# Mutating a nanobody against a YlxR domain-containing protein

The target was a YlxR domain-containing protein from Pseudodesulfovibrio.

Target sequence: MGGKGHQPERMCVVCRERFPKGELMRYVLPEETDGPDASPVPDPAMNRPGRGYYVCGQARCGERFPKMIVGLMKKRAR

Starting nanobody sequence: QVQLVESGGALVQPGGSLRLSCAASGFTSDLYRMSWYRQAPGKEREWVAAIFSVEGITSYEDSVKGRFTISRDDARNTVYLQMNSLKPEDTAVYYCARLEASGLFVTLYWGQGTQVTVSS

In silico complex, binder last:
């Protein structure tokens, strides 16, 4: 009999590995009407409306995430 | 320079109580989640409870609800886990974790753990 975590899993947008949600920081992308210089918003409580992206705490993912999320914003905007 | 140090782990009898502490030092971000995890021998690490810097919202794994309480003392940069009605299945190494954001930079920090043993 093993114990289990109750948290649903999400995928880190950088490394694409799955983690319990509690091990990931959620970011919400700004509305397109906020302009091209608006920045993603960290959502540590996981309660902001909008599309969320998750990043794990591994050092290389934290280092790569800023460039990756900016790229996702560019693909969304035309 | 950043550090998480757990303390308070002990051997207790079933039905007993214990309070774990996690002292944080060197951290500068105010956007974070503090969590307790536990890992029993031969099992995967599992989440137990979390407290968020924003609004102080708490969340618990179902098997500990009503028995465990996570709380925070901001003046001491310390998070506590009050564990009541302890059961043998609560036996594990308990880890404090901090997931924080500074702008777009995300970092997960772990303590080294404190052993809790619940045994007759």
């Amino acid at each position: 009999m093993g114990g289990k975590g109750h948290q649903p899993e999400r995928m880190c947008v950088v490394c694409r590995e799955r983690f319990p949600k509690g091990e990931l920081m959620r970011y919400v992308l700004p509305e397109e009407t906020d302009g091209p210089d608006a920045s993603p918003v960290p959502d540590p409580a996981m309660n902001r409306p909008g599309r969320g992206y998750y990043v794990c705490g591994q050092a290389r993912c934290g280092e790569r995430f800023p460039k990756m999320i900016v790229g996702l914003m560019k693909k969304r905007a035309r | 320079q950043v550090q998480l140090v757990e303390s308070g782990g002990a051997l207790v009898q079933p039905g007993g109580s214990l309070r774990l502490s996690c002292a944080a030092s060197g951290f500068t971000s105010d956007l974070y989640r503090m969590s307790w995890y536990r890992q029993a021998p031969g099992k995967e690490r599992e989440w137990v409870a979390a407290i968020f810097s924003v609004e102080g919202i708490t969340s618990y794994e179902d098997s500990v609800k009503g028995r465990f309480t996570i709380s925070r003392d901001d003046a001491r940069n310390t998070v506590y886990l009050q564990m009541n009605s302890l059961k043998p299945e609560d036996t594990a190494v308990y880890y404090c974790a901090r997931l924080e954001a500074s702008g777009l930079f995300v970092t997960l920090y772990w303590g080294q753990g404190t052993q809790v043993t619940v045994s007759s």

All structures and binding outcomes described here were predicted by computer, not measured.

## Trial 1: E100R, G103D and L104N

Swapped into the parent sequence (the best design so far), E100R, G103D and L104N greatly impaired predicted binding. In the binder's CDR3 loop, Glu100 had only grazed target Met25, but the Gly103 backbone had hydrogen-bonded to target Tyr27, and Leu104 had nestled among target Tyr27, Pro40, Pro66 and Ile69. The variant could not be placed reliably. Polar side chains probably suited this hydrophobic patch poorly, though no single mutation could be blamed.

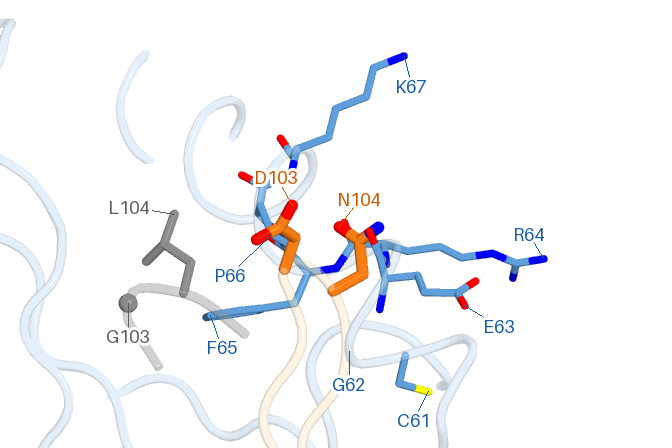
Binder L104N and G103D overlaid on the parent's pose near target Phe65 and Pro66, with old side chains gray, new ones orange and target residues blue. Here and below, any dashes link polar atoms that lie close in one sampled model; the text goes by what most predictions agree on, which may be fewer bonds.

## Trial 2: F105P

F105P made the nanobody a far worse binder in the prediction. Binder Phe105 had rested against target Pro66, and the variant had no dependable pose. Proline removes the aromatic ring and restricts the backbone, either of which may have unsettled CDR3.

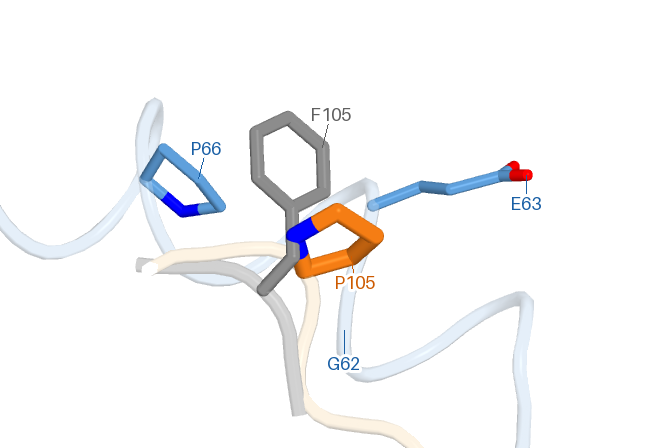
Binder F105P beside target Gly62, Glu63 and Pro66.

## Trial 3: L104V

Predicted affinity after L104V stood below that of the parent sequence. The variant's pose was uncertain, but valine, being shorter and branched nearer the backbone, probably could not match leucine's reach toward target Tyr27, Pro40, Pro66 and Ile69. Hydrophobicity alone seemed insufficient here.

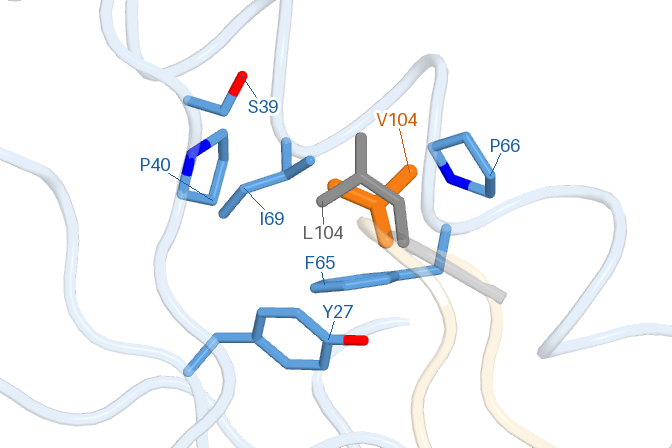
Binder L104V among target Tyr27, Pro40, Pro66 and Ile69.

## Trial 4: R33W, L99F and V106I

Modelled engagement of the target by the R33W, L99F and V106I variant waned sharply. Binder Arg33 had hydrogen-bonded to the target backbone at Gly22, Leu24 and Pro44. Binder Leu99 had touched target Leu24 and Met25, and binder Val106 had met target Met25, Tyr27 and Val55. Lost hydrogen bonds or crowding were plausible causes, but no trustworthy pose emerged to distinguish them.

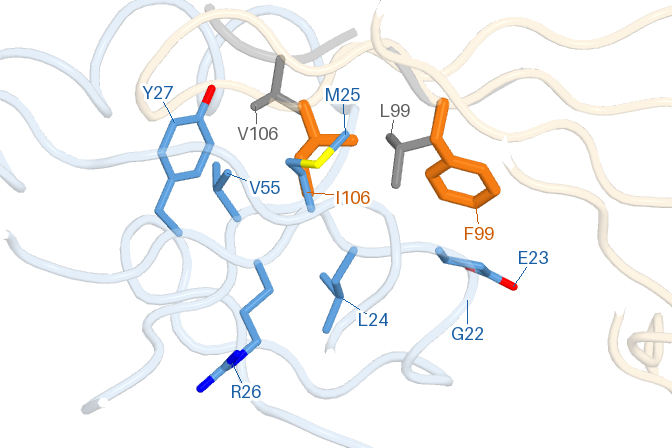
Binder V106I and L99F overlaid on the parent's pose near target Leu24, Met25, Tyr27 and Val55.

## Trial 5: R33K

Following R33K, the complex showed greatly improved predicted binding, and the mutation was carried forward. In CDR1, lysine replaced arginine's hydrogen bonds with bonds to the backbone of target Lys21 and Leu24, while leaning on target Pro44. In the binder's framework, Tyr37 gained a hydrogen bond to target Glu23, and Trp47 settled against target Pro20 and Gly22. Lysine's compact tip may have fitted this stretch of backbone better than arginine's broad guanidinium group, letting the framework draw closer.

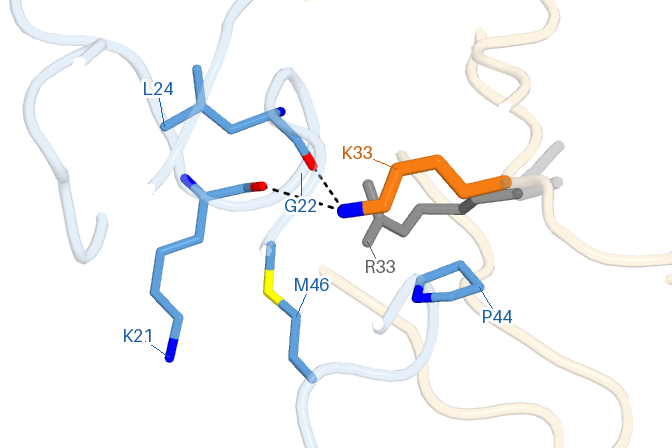
Binder R33K with target Lys21, Gly22, Leu24 and Pro44.

## Trial 6: L108Y

Introduced into the parent sequence, L108Y impaired computed binding. Tyrosine lay against target Gly57 just as leucine had, so the larger ring found no new partner. Elsewhere, binder Asp62 lost a hydrogen bond to the backbone of target His6, which may have contributed.

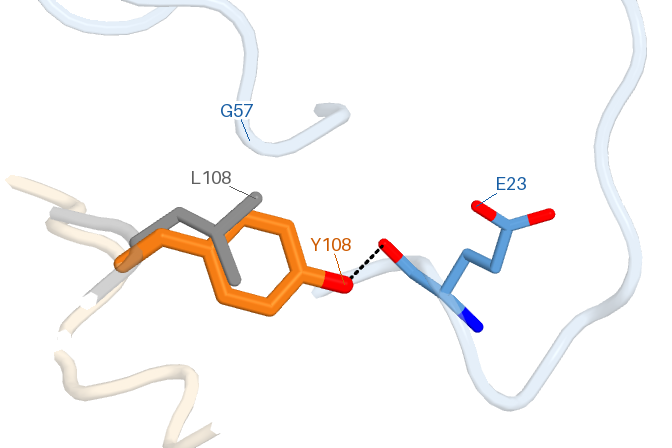
Binder L108Y near target Glu23 and Gly57.

## Trial 7: S59R

S59R was predicted to make the nanobody bind worse. At this CDR2 position, serine and arginine both merely brushed target Gln7, while binder Ala50 lost its contact with target Gly22. The long, positive side chain may have disturbed its neighbours without adding anything in return.

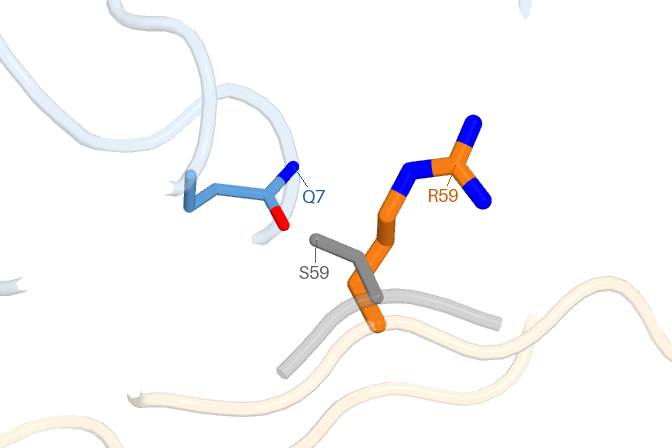
Binder S59R beside target Gln7.

## Trial 8: E100D, L104M and L108G

Computed affinity after E100D, L104M and L108G fell far below that of the parent sequence, and no convincing pose was found. Binder Glu100 had been peripheral, whereas binder Leu104 had occupied the patch around target Tyr27 and binder Leu108 had covered target Gly57. Altered packing or a looser loop could have explained the loss, but the mutations were not separated.

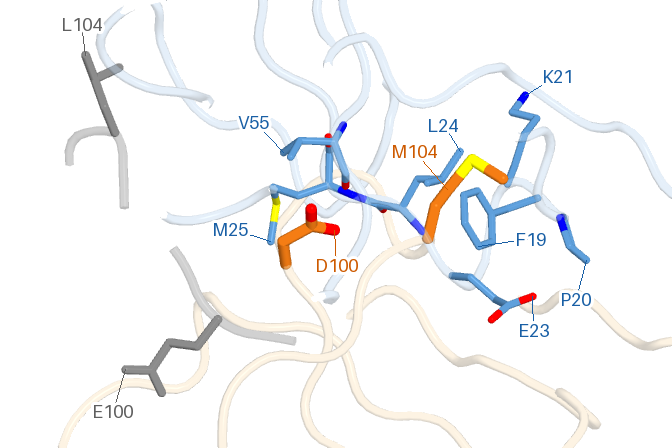
Binder L104M and E100D overlaid on the parent's pose, with target Glu23, Leu24, Met25 and Val55.

## Trial 9: L31Y, I57M and S59Y

Predicted engagement by the L31Y, I57M and S59Y variant intensified, and all three mutations were kept. Where binder Leu31 had touched target Pro44, tyrosine spanned target Pro42 as well. Binder Tyr59 lay against target Gly22, which serine had not reached, and binder Phe52 regained contact with target Pro44. Binder position 57 went from skimming target Ala45 to having no stable contact. Aromatic rings suit the surfaces of proline and glycine, making the tyrosines plausible contributors, although neither was tested alone.

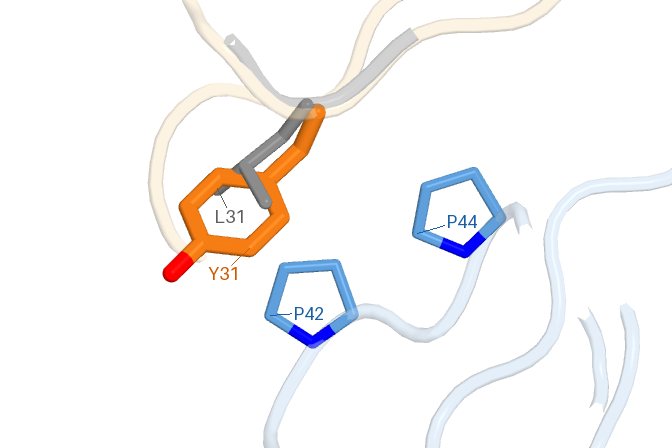
Binder L31Y with target Pro42 and Pro44.

## Trial 10: Y31D, A50D and Y59E

Following Y31D, A50D and Y59E, the modelled complex showed severely impaired binding. Binder Asp31 kept target Pro42 but lost Pro44, and binder Asp50 hardly met target Gly22, where alanine had sat snugly. Binder Glu59 traded packing against target Gly22 for a salt bridge with target Lys21. The framework contacts gained with R33K also disappeared. The salt bridge apparently could not offset the loss of close packing.

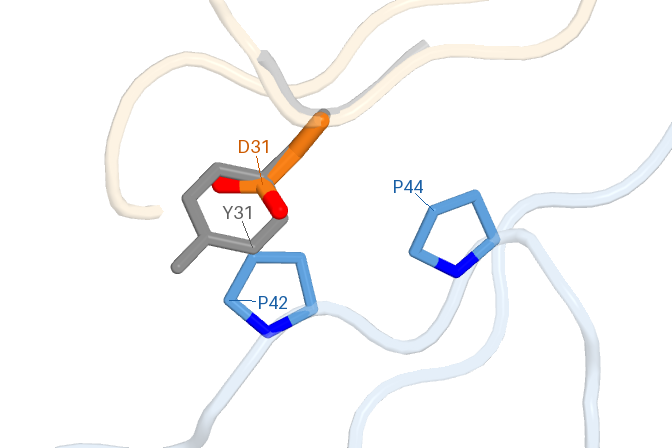
Binder Y31D with target Pro42 and Pro44.

## Trial 11: S35K, A50G and Y59W

Placed in the parent sequence, S35K, A50G and Y59W weakened predicted binding. Binder Lys35 reached the backbone of target Glu23 with a hydrogen bond that serine had lacked, and binder Trp59 touched target Gln7 as well as Gly22. However, binder Gly50 lost target Gly22, binder Tyr37 stopped packing against target Glu23, and binder Trp47 left target Pro20 and Gly22. The new contacts seemed to be worth less than the packing they displaced.

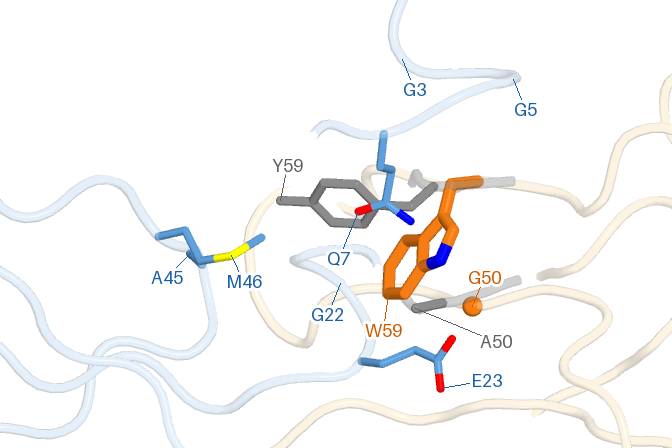
Binder Y59W and A50G near target Gln7, Gly22 and Glu23.

## Trial 12: F52D

F52D made the nanobody bind better in the prediction and joined the parent sequence. Aspartate kept phenylalanine's contacts with target Pro44 and Ala45. Binder Lys33 switched from leaning on target Pro44 to hydrogen-bonding with its backbone and also touched target Gly22, while binder Val54 gained contact with target Pro44. Removing the bulky ring may have let the neighbouring residues settle around this target loop.

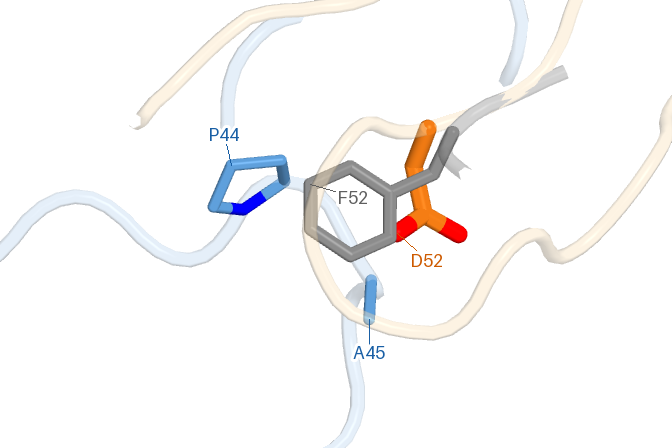
Binder F52D beside target Pro44 and Ala45.

## Trial 13: Y31F, K33I and L99F

Expected affinity after Y31F, K33I and L99F stood about level with that of the parent sequence, which was retained. Binder Phe31 covered target Pro42 and Pro44 as tyrosine had. Binder Ile33 gave up lysine's hydrogen bonds and touched target Met25, while binder Phe99 kept target Leu24 and Met25 and extended to Val55, Cys56 and Gly57. Broader hydrophobic packing may have balanced the lost polar contacts.

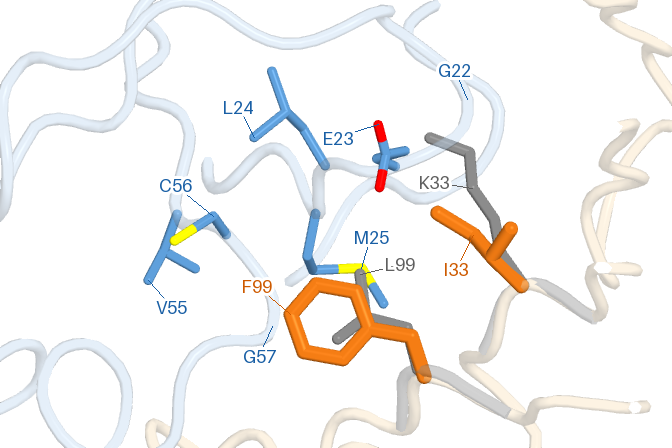
Binder L99F and K33I with target Leu24, Met25, Val55, Cys56 and Gly57.

## Trial 14: E55Y, Y59E and L108Q

Computed engagement by the E55Y, Y59E and L108Q variant persisted essentially unchanged, and the mutations were not kept. Binder Tyr55 lay against target Ala45 and Asn47 but lacked glutamate's hydrogen bond to the latter. Binder Glu59 formed a salt bridge with target Lys21 while still touching Gly22, and binder Gln108 stayed on target Gly57. Gains and losses may have cancelled. The result also suggested that Y59E alone did not account for trial 10.

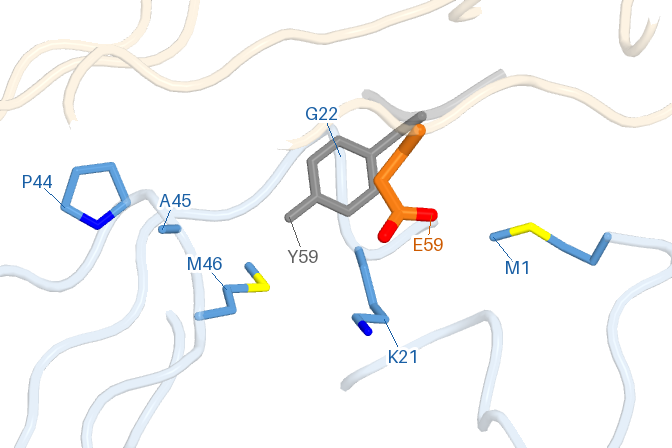
Binder Y59E near target Lys21 and Gly22.

## Trial 15: L99W

Following L99W, the complex showed much poorer predicted binding. Tryptophan kept target Met25 and reached Val55, Cys56 and Gly57, but lost target Leu24, which both leucine and phenylalanine had touched. Binder Lys33 also lost its contact with target Gly22 and its hydrogen bond to target Pro44, though the same shift had been tolerated in trial 14. The indole was probably too large to sit well beside target Leu24.

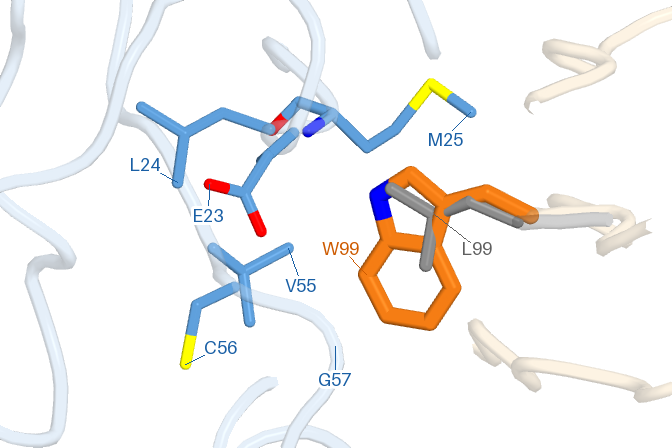
Binder L99W among target Leu24, Met25, Val55, Cys56 and Gly57.

## Trial 16: K33V, E55I and L108I

Swapped into the parent sequence, K33V, E55I and L108I badly impaired modelled binding and left the pose unresolved. The new side chains could not reproduce the hydrogen bonds from binder Lys33 to the target backbone or from binder Glu55 to target Asn47, and the residue facing target Gly57 changed shape. Unlike in trial 13, there may have been no extra packing to compensate.

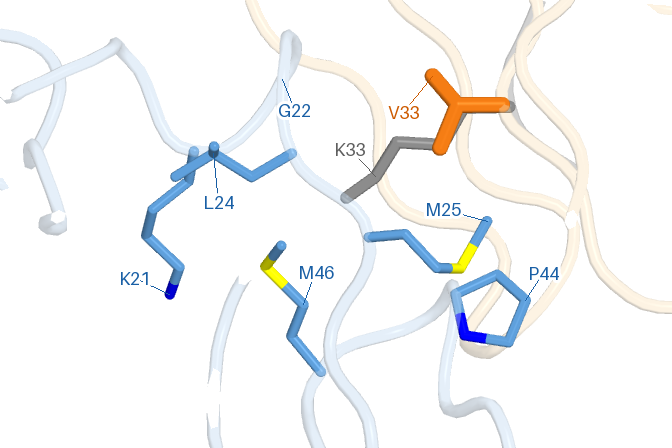
Binder K33V overlaid on the parent's pose near target Lys21, Gly22, Leu24 and Pro44.

## Trial 17: K33L, A50Q and V54W

K33L, A50Q and V54W were predicted to make the nanobody bind far worse. Binder Leu33 touched target Pro44 without lysine's hydrogen bonds, and binder Trp54 met the same proline as valine had. Binder Gln50 stayed on target Gly22 and added a hydrogen bond to target Gln7. Yet binder Tyr37 lost its bond to target Glu23, and binder Trp47 lost target Pro20 and Gly22, suggesting that the combination unseated the framework.

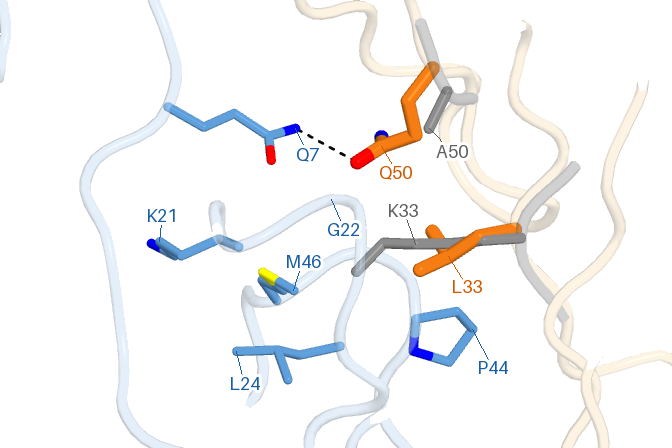
Binder K33L and A50Q with target Gln7, Gly22, Leu24 and Pro44.

## Trial 18: L99G

Predicted affinity after L99G stood below that of the parent sequence. Leucine had pressed against target Leu24 and Met25, whereas glycine scarcely reached Met25. Binder Lys33 and Tyr59 both picked up target Met46, but the former lost its hydrogen bond to target Pro44 and the latter its contact with target Lys21. Removing the side chain probably left a gap that these shifts could not repair.

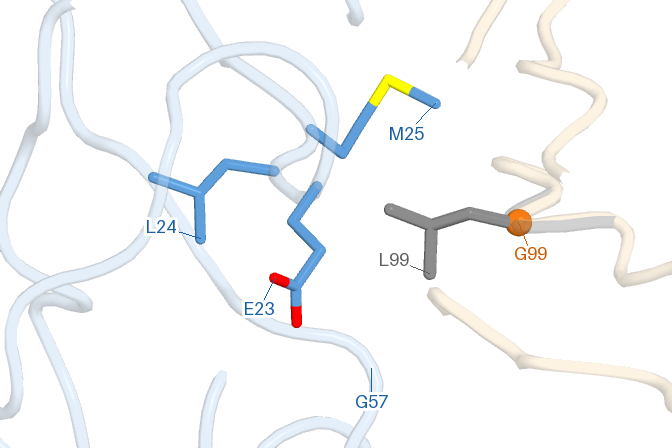
Binder L99G near target Leu24 and Met25.

## The resulting design

The best design came from trial 12 and carried L31Y, R33K, F52D, I57M and S59Y. Its predicted binding was far better than that of the starting nanobody, and its interface was modelled with confidence.

Final sequence: QVQLVESGGALVQPGGSLRLSCAASGFTSDYYKMSWYRQAPGKEREWVAAIDSVEGMTYYEDSVKGRFTISRDDARNTVYLQMNSLKPEDTAVYYCARLEASGLFVTLYWGQGTQVTVSS

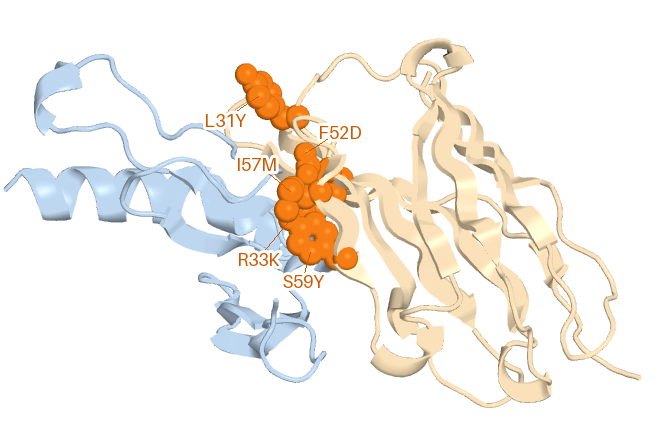
The whole final complex, with the target pale blue, the binder pale orange and side chains that differ from the start as orange spheres.

## What this target wants from a binder

The predictions favored a hydrophobic CDR3 across target Leu24, Met25, Tyr27, Val55 and Pro66. Binder Leu104, Phe105 and Val106 supplied packing, alongside a backbone hydrogen bond from binder Gly103. Binder position 99 suited leucine, with phenylalanine tolerated in one combination, while glycine and tryptophan both fared worse.

At binder position 33, the predictions favored lysine, which bonded to the backbone of target Lys21, Leu24 and Pro44. A hydrophobic replacement held level only as isoleucine alongside Y31F and L99F. The best design met target Pro42, Pro44 and Ala45 with an aromatic ring at binder position 31 and a compact aspartate at 52. Around target Gly22 and Glu23, it relied on binder Tyr37, Trp47, a small Ala50 and Tyr59.

Changes to avoid in the binder, by these predictions, included shortening Leu104, proline at 105, tyrosine at 108 and arginine at 59. Above all, new hydrogen bonds or salt bridges did not rescue variants in which binder Tyr37 and Trp47 lost contacts with the target.